# Fitting a minibinder to the helices of a DUF2336 domain

The site on this DUF2336 domain-containing protein from Alphaproteobacteria posed a problem of mixed chemistry. Leucines, isoleucines and alanines lay among acidic and basic side chains, across helices and loops. Burying nonpolar surface is favorable, but stripping water from a charge is costly, and a binder here had to contend with both.

Target sequence: MPSKLINADELKHVSLVARVEIARKVGRILSRKPSAEDMDAALELANLLVQDVSVSVREAMSKAVVDCLFLPKEVVKTIAEDISQVSMPFLMASKAVDDALLESIIRSHENVEVQEAIAQRKGISEIVCFALCDEGTEEAVEALMENESADVSERSCDRVVKRFGTNASILECLAKRSDLPLNMVEKIIFKVSEQYGQYLMQRFNLAPDYASYLVSLTEREVFAQALEVSPQHEVMNYLGGLHKIKELTPNVMLTYLQNNHMRLFIYSLAVVLDLPADKLEGVLGKGDKQVLSKLLRQCGYSQSVSGVLMIAYERMFR

Starting minibinder, 66 residues: DLFEELFRVYLRTKSPEFFELLIDYLYAEYKEIFASNNDDDDDDEFNLDREEFEEIMKEFFDENYS

This is the structural model for those sequences.
């Protein structure tokens, strides 16, 4: 006979532990896709367990059915609308949750944790992305912009610009998205630049010329970040265009190095010298300063300009 | 009420997997009841382990619900 060292509270935890484990086992039965009769039986148990008085049991059931595609709508809704401890694992990953339910949840209340879970879903549809961009919290929109698998459309970008046009972090995440063509990034920058210039003038009492100057600096760096992730042909076409209008200057190239854009610097040299970008990348990516020195002289740059670029280039290999 | 559902599901399916769930529940309740009455009696005849409890319950269900 066991001693009386075990108190009643510890034994009541046995019943809770058992119900948690039953929930996990029901999930495993569902995952095996048994006969139709056994599937129905397991779903009836799951329906009861998602309504258990214990949060721990409901959470265990929620996690156990994340991968189950054949959940009844009532079970899906019960889990998805529960408190965040129960609903978040399910809302983040379950493919049983359709777009209509996700949109409804986003619109019902500004729950940051729930919206962030939805924003982290793999393969978020354009419709759900727009709902987050239109009505979501700043935190959820930031998480969404970092989600490379999300289908972010032009209308979603327009809403992000309208709502968060002065939030540099969100705009940087948006501009870095590899699924946006450069012409869309240019449109975003133009829309943001107008709003940002007016904000700077009003908030800090800046003269229009100085506000415009600060906007242009921000504009260049946001666009440079988009270029870093763009295909080579788009980058070379853009830099070639700058070169044709004499805007691919040593100062622009220095700024690329100072902001850690080695690829853009090397491609700038390729454009200026009319050399293959792949060949220069192979040599200059290794930090060969003797080759760079020769290339800078071929560009026709002064000794002082070349010296500054050499120093900036060498700092990137530290 | 979880008992009633586990019981009904087992009787409908007769599946060993659902029997295991039913026994998990019943054994947890058995231990809770035994602990509540523990200070009345130092008698080991009611201190079944899970395997012993399961065998007894299996015999009971086989005799009464075939």
């Amino acid at each position: 006979m066991p001693s009386k060292l075990i108190n009643a509270d510890e034994l009541k935890h046995v019943s809770l532990v058992a119900r948690v484990e039953i929930a996990r086992k029901v999930g495993r039965i569902l995952s095996r896709k048994p006969s139709a009769e056994d599937m129905d039986a397991a779903l009836e148990l799951a329906n009861l367990l998602v309504q258990d008085v214990s949060v721990s049991v409901r959470e265990a059931m929620s996690k156990a059915v994340v991968d189950c595609l054949f959940l009844p709508k009532e079970v899906v809704k019960t889990i998805a609308e529960d408190i965040s401890q129960v609903s978040m694992p399910f809302l983040m990953a379950s493919k049983a949750v359709d777009d209509a339910l996700l949109e409804s949840i986003i619109r019902s209340h500004e729950n940051v944790e729930v919206q962030e879970a939805i924003a982290q879903r793999k393969g978020i549809s354009e419709i759900v992305c727009f709902a987050l961009c239109d009505e979501g919290t700043e935190e959820a929109v930031e998480a969404l912009m970092e989600n490379e698998s999300a289908d972010v459309s032009e209308r979603s970008c327009d809403r992000v610009v309208k709502r968060f046009g002065t939030n540099a972090s969100i705009l940087e995440c948006l501009a870095k998205r590899s699924d946006l063509p450069l012409n869309m990034v240019e449109k975003i920058i133009f829309k943001v630049s107008e709003q940002y210039g007016q904000y700077l003038m009003q908030r800090f009492n800046l003269a229009p010329d100085y506000a415009s100057y600060l906007v242009s600096l921000t504009e260049r760096e946001v666009f440079a970040q988009a270029l870093e992730v763009s295909p080579q042909h788009e980058v070379m076409n853009y830099l070639g265009g700058l070169h044709k209008i004499k805007e691919l200057t040593p100062n622009v190239m220095l700024t690329y190095l100072q902001n850690n854009h080695m690829r853009l610097f090397i491609y700038s040299l390729a454009v200026v010298l009319d050399l293959p970008a792949d060949k220069l990348e192979g040599v200059l990516g290794k930090g060969d300063k003797q080759v760079l020195s020769k290339l800078l002289r071929q560009c026709g740059y002064s000794q002082s300009v070349s010296g500054v670029l050499m120093i900036a280039y060498e700092r990137m290999f530290r | 009420d979880l008992f009633e559902e586990l019981f009904r599901v087992y009787l409908r399916t007769k599946s060993p997997e659902f029997f295991e769930l039913l026994i998990d529940y019943l054994y947890a309740e058995y231990k809770e009841i035994f602990a509540s009455n523990n200070d009345d009696d130092d008698d080991d005849e009611f201190n079944l382990d899970r395997e012993e409890f399961e065998e007894i319950m299996k015999e009971f269900f086989d005799e009464n619900y075939s």

All structures were modelled, and the effect of each sequence change was inferred from the predicted interface rather than measured. Each trial was made from, and compared with, the best design so far, called the incumbent. Substitutions always refer to the binder.

## Trial 1: Y30->H

With Y30->H in helix 2, the design was predicted to bind worse, and the starting sequence remained the incumbent. Neither tyrosine nor histidine kept a consistent contact with the target, so the contacts did not explain the loss.

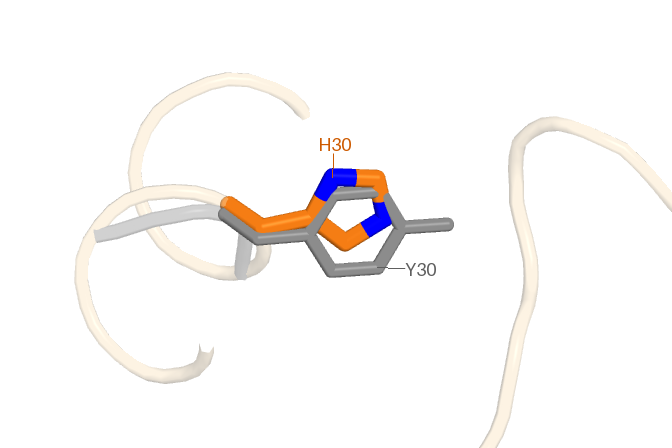
Y30->H, with no target residue near enough to draw; close-ups show old side chains in gray, new ones in orange and target residues in blue. In every panel, a dashed line is a polar contact in that particular model; the text counts only contacts that most of the models share.

## Trial 2: T13->S

T13->S in helix 1 was predicted to bind far worse and was dropped. The threonine had only grazed target E37, D38 and A41, yet the serine variant could not be placed reliably on the target. Such light contacts did not explain why removing a methyl group cost so much.

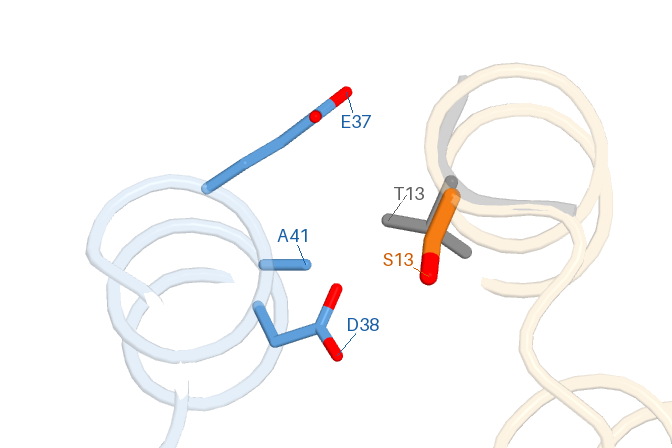
T13->S on the earlier design's pose, beside target E37, D38 and A41.

## Trial 3: F18->L

Predicted binding became far worse with F18->L in helix 2, so the incumbent stood. The phenylalanine had nestled against target I29, D38, A41, A42 and L45, while the variant had no dependable pose. Small alanines leave room on a helix surface, and leucine probably could not fill that space as the broad ring had.

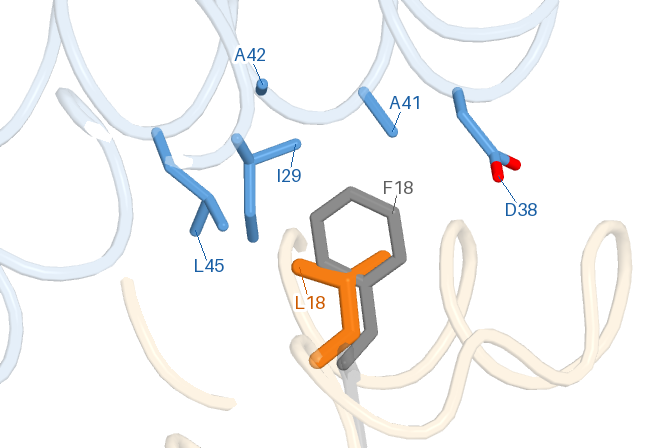
F18->L on the earlier pose, among target I29, D38, A41, A42 and L45.

## Trial 4: R8->W and E32->V

Together, R8->W in helix 1 and E32->V in helix 2 were predicted to bind far worse, and neither was kept. Binder R8 had formed a salt bridge with target E44, and binder E32 had brushed target K12 and S15. The variant's placement was uncertain. Putting a bulky neutral ring beside an acid may have hurt, but neither substitution was tested alone.

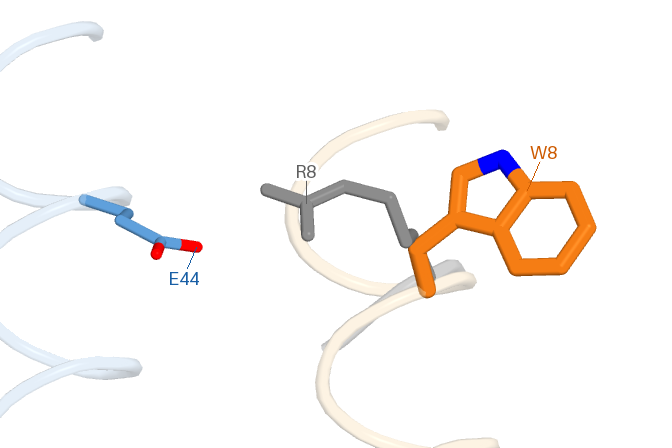
R8->W on the earlier pose, next to target E44.

## Trial 5: V9->A

The V9->A variant was predicted to bind far worse and was set aside. From helix 1, valine had rested against target A41 and L45, part of the patch also covered by binder F18. Alanine gave no convincing pose, plausibly because it was too short to cover that nonpolar surface.

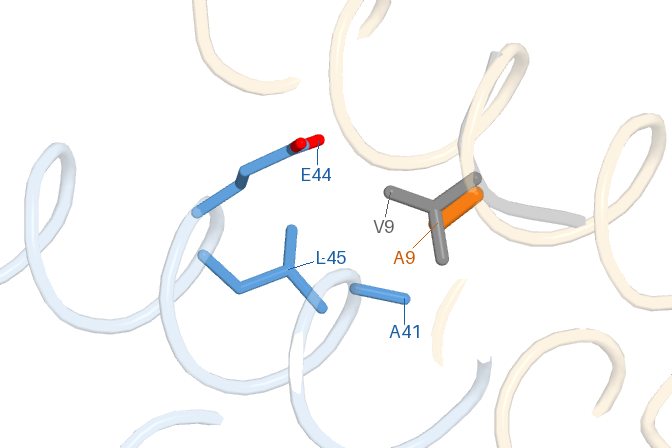
V9->A on the earlier pose, facing target A41, E44 and L45.

## Trial 6: E5->K and E17->D

Combining E5->K in helix 1 with E17->D in helix 2 gave a design that was predicted to bind better, and it became the incumbent.

Binder E5 had held its negative charge close to target E44. Lysine made a salt bridge there instead, while still lying against target L45 and L48, as its long hydrocarbon stem allows. At binder position 17, the shorter aspartate kept the contact with target I29 and the salt bridge to target R32, but no longer crowded the acidic target D38. Both substitutions appeared to relieve repulsion, though their shares of the gain could not be separated.

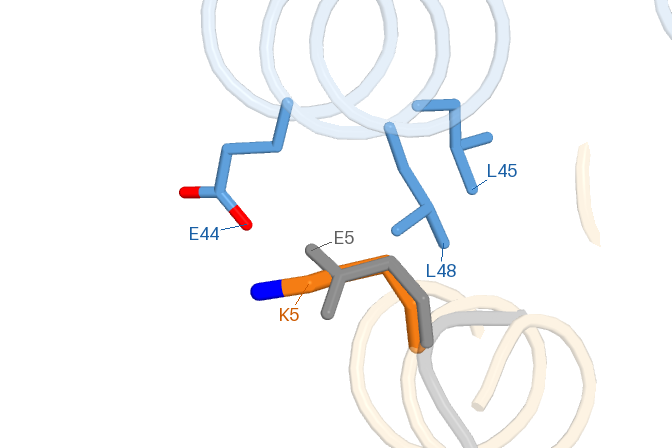
E5->K with target E44, L45 and L48, the old binder overlaid on the new pose.

## Trial 7: E20->L and L21->Q

The helix 2 pair E20->L and L21->Q was predicted to bind far worse than the new incumbent and was discarded. Both original residues had leaned on target K25, with binder E20 also pairing with its charge. No reliable arrangement emerged for the variant. A lysine offers a nonpolar stem and a charged tip, and these substitutions may have spoiled the match to both.

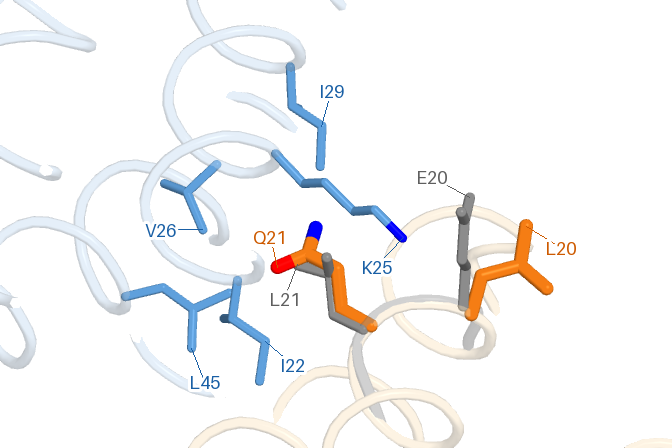
E20->L and L21->Q on the earlier pose, near target I22, K25, V26, I29 and L45.

## Trial 8: L6->F

L6->F in helix 1 made predicted binding far worse, so the leucine stayed. It had sat against target L45, whereas the phenylalanine variant could not be positioned with confidence. The larger, rigid ring may not have fitted between the helices.

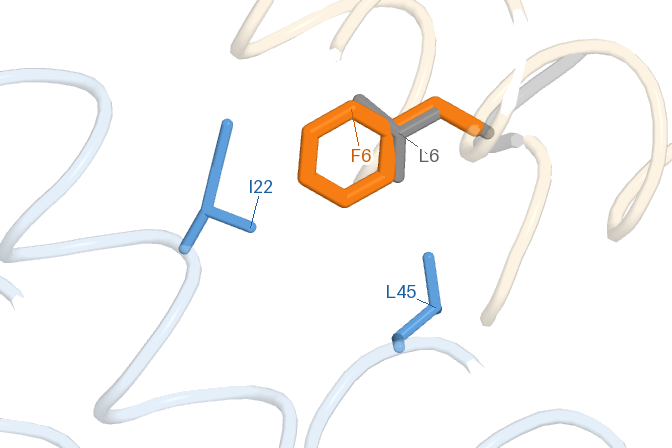
L6->F on the earlier pose, with target I22 and L45.

## Trial 9: L6->A and I56->F

A design carrying L6->A and I56->F was predicted to bind far worse and was not retained. Binder L6 had met target L45, while binder I56 in helix 3 had no persistent target contact, and the variant's pose was unresolved. Alongside trial 8, this suggested that position 6 needed a medium-sized side chain, although I56->F could also have contributed.

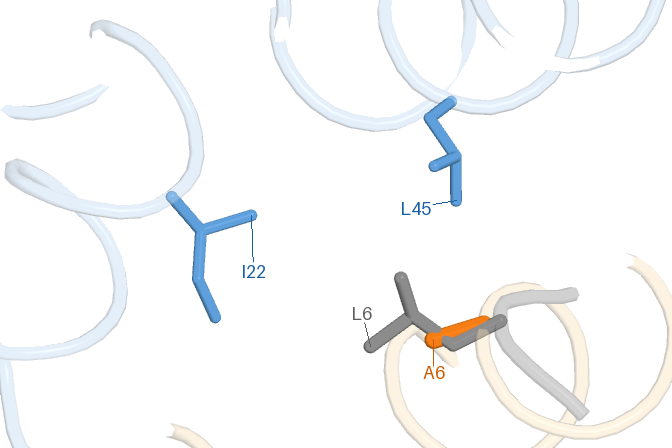
L6->A near target I22 and L45.

## Trial 10: V9->S

After V9->S, the design was predicted to bind far worse, and the incumbent held. Serine made only glancing contact with target A41 and L45. Nearby, binder K5 lost its salt bridge to target E44 and its contact with target L45, and binder T13 came away from target E37.

New contacts, from binder L6 to target I22 and from binder R12 to target E37 and A41, evidently did not compensate. Like alanine, serine probably lacked the nonpolar bulk to seat helix 1.

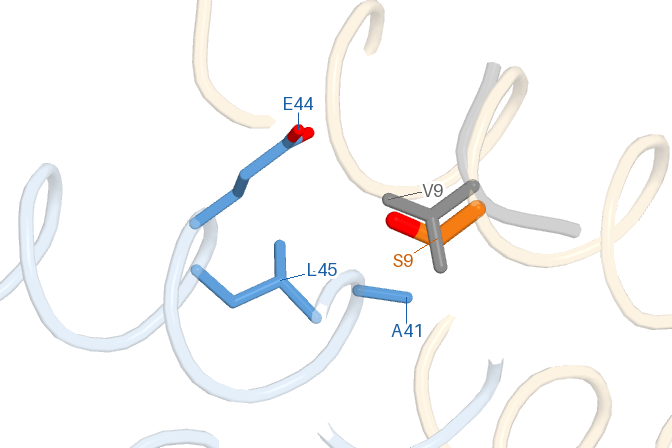
V9->S opposite target A41, E44 and L45.

## Trial 11: I33->E

I33->E in helix 2 was predicted to bind about as well as the incumbent and was not adopted. Isoleucine had skimmed target L5 and E10, whereas glutamate formed a salt bridge with target K4. Binder F3 gained a contact with target I6, and binder E29 lost one with target L11. These shifts may have cancelled out, and salt bridges open to water often add little.

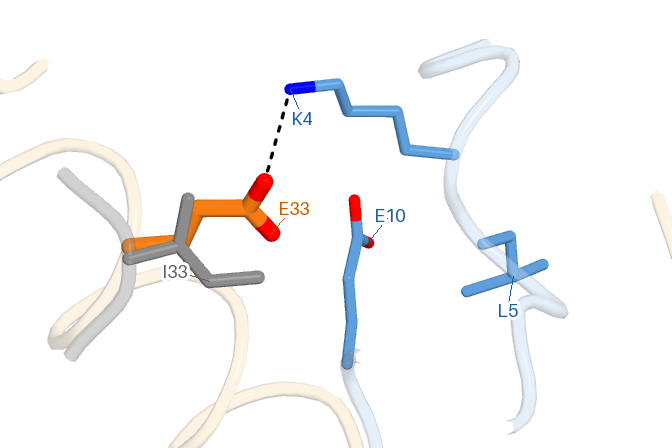
I33->E with target K4, L5 and E10.

## Trial 12: E32->D and F60->S

Predicted binding stayed about the same with E32->D and F60->S, and neither was carried forward. In the incumbent, binder E32 made a hydrogen bond to the backbone of target S15, while the shorter aspartate only grazed target V14 and S15. In helix 3, serine met target P2 where phenylalanine had made no lasting contact. Either both changes mattered little or they offset each other.

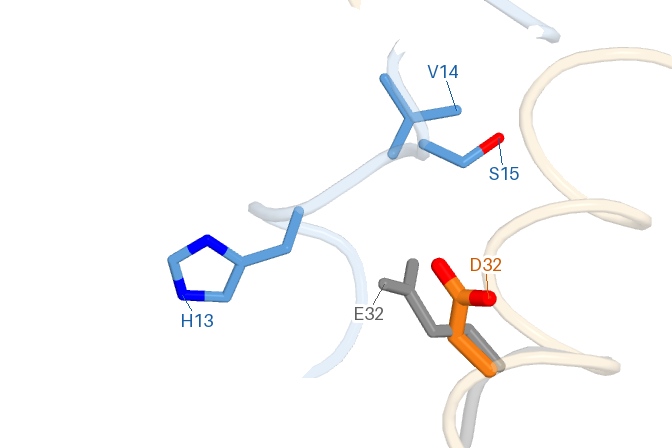
E32->D beside target H13, V14 and S15.

## Trial 13: E29->I

The helix 2 substitution E29->I was predicted to bind better, and it joined K5 and D17 in the incumbent. Glutamate had rested against target L11. Isoleucine kept that contact and also reached target I6, E10 and V14, although binder D24 lost touch with target I22. The gain probably came from covering a largely nonpolar patch with a side chain that carried no charge to bury.

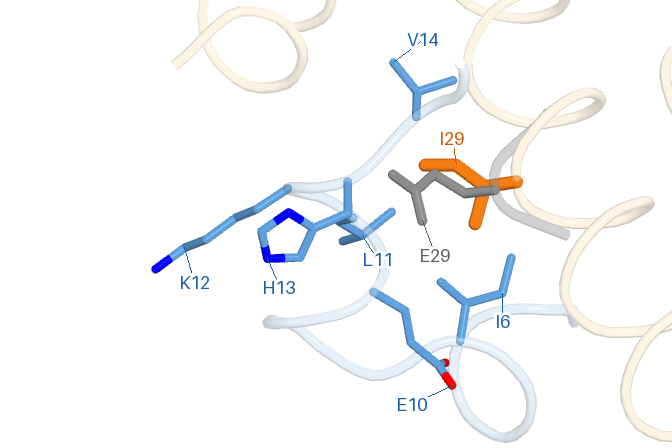
E29->I among target I6, E10, L11, K12, H13 and V14.

## Trial 14: L21->K and Y25->F

With L21->K and Y25->F in helix 2, the design was predicted to bind far worse and was dropped. Binder L21 had lain against target K25 and I29. Binder Y25 had contacted target L11, V14 and I22 and made a hydrogen bond to the L11 backbone.

The variant had no trustworthy pose. The new lysine may have repelled target K25, and phenylalanine lacked tyrosine's hydrogen-bonding hydroxyl, so either could have been responsible.

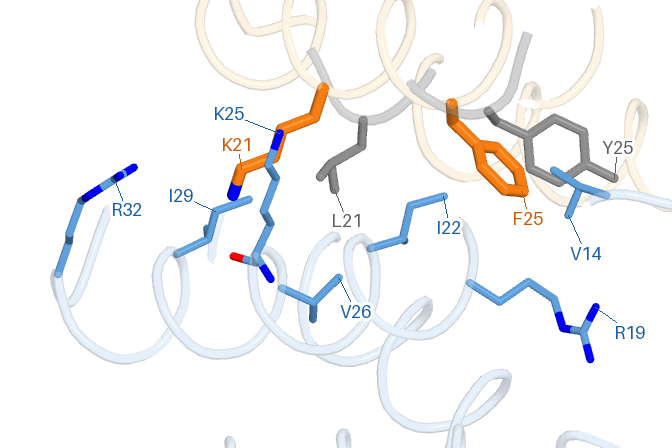
L21->K and Y25->F on the earlier pose, with target residues including V14, I22, K25 and I29.

## Trial 15: D24->T and I29->L

D24->T with I29->L left predicted binding essentially unchanged, so the incumbent remained. Threonine traded a salt bridge to target K25 for contacts with target E21 and I22. Leucine retained target L11 but lost I6, E10 and V14. Elsewhere, binder L6 reached target I22, and binder E32 gained a hydrogen bond to target S15. The gains may have balanced the losses.

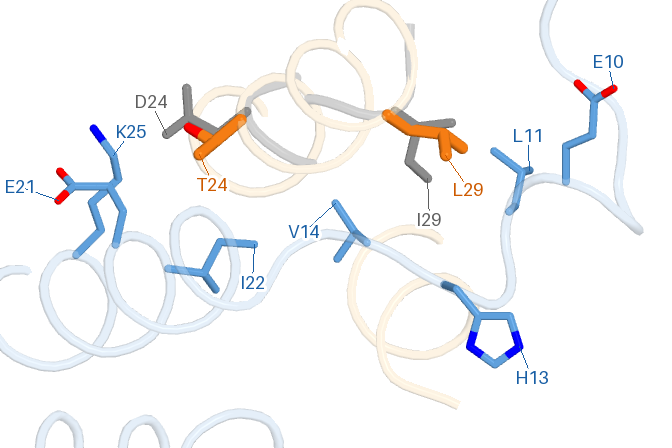
D24->T and I29->L, with target residues including L11, V14, E21, I22 and K25.

## Trial 16: Y25->I and I33->Y

The variant with Y25->I and I33->Y was predicted to bind worse and was not kept. Binder Y25 had supplied its hydrogen bond and its contacts with target L11, V14 and I22, while binder I33 had lain against target I6 and E10. Neither replacement engaged the target consistently. Binder I29 also lost target I6 and V14, and binder V9 lost target L45, suggesting that the pair loosened the wider interface.

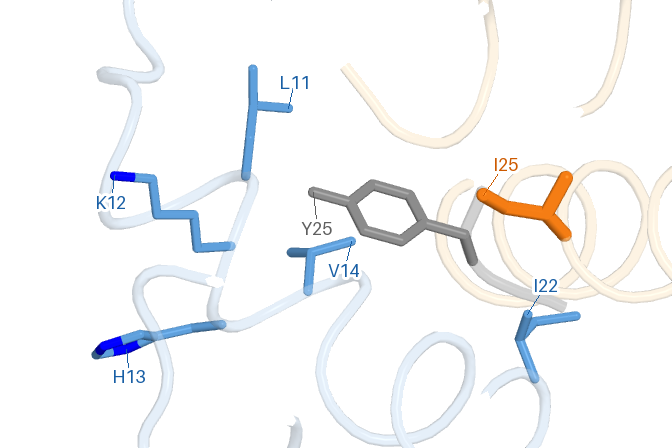
Y25->I near target L11, K12, H13, V14 and I22.

## The final design

The best design came from trial 13 and carried E5->K, E17->D and E29->I. It was predicted to bind far better than the start, with a confidently modelled interface.

Final sequence: DLFEKLFRVYLRTKSPDFFELLIDYLYAIYKEIFASNNDDDDDDEFNLDREEFEEIMKEFFDENYS

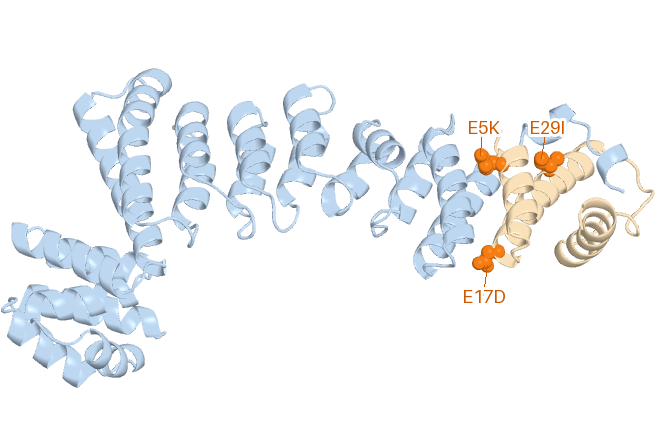
The final complex, with the target in pale blue, the binder in pale orange and the side chains from E5->K, E17->D and E29->I as orange spheres.

## What this target wants from a binder

The predictions favored a closely fitted nonpolar core, with binder L6, V9 and F18 around target L45 and, for the latter two, A41. Leucine, valine and an aromatic ring suited those respective positions, and every replacement tried was predicted to bind far worse. Binder L2 extended this surface to target L48 and L49 but was never varied. At a second patch, around target L11 and V14, the favored arrangement was a hydrogen-bonding tyrosine at binder position 25 and an aliphatic residue such as isoleucine at 29.

Around these patches, the predictions favored complementary charges: binder K5 and R12 toward target E44, binder D17 toward target R32, and binder E20 toward target K25, with nonpolar binder L21 alongside. Binder positions 24, 32, 33 and 60 tolerated some change without a predicted gain.

The predictions argued against placing acids close to target E44 or D38, resizing the core side chains, or swapping binder T13 for serine or Y30 for histidine. Polar residues at binder position 21 and replacements for Y25 also looked unfavorable, though that evidence came only from paired substitutions.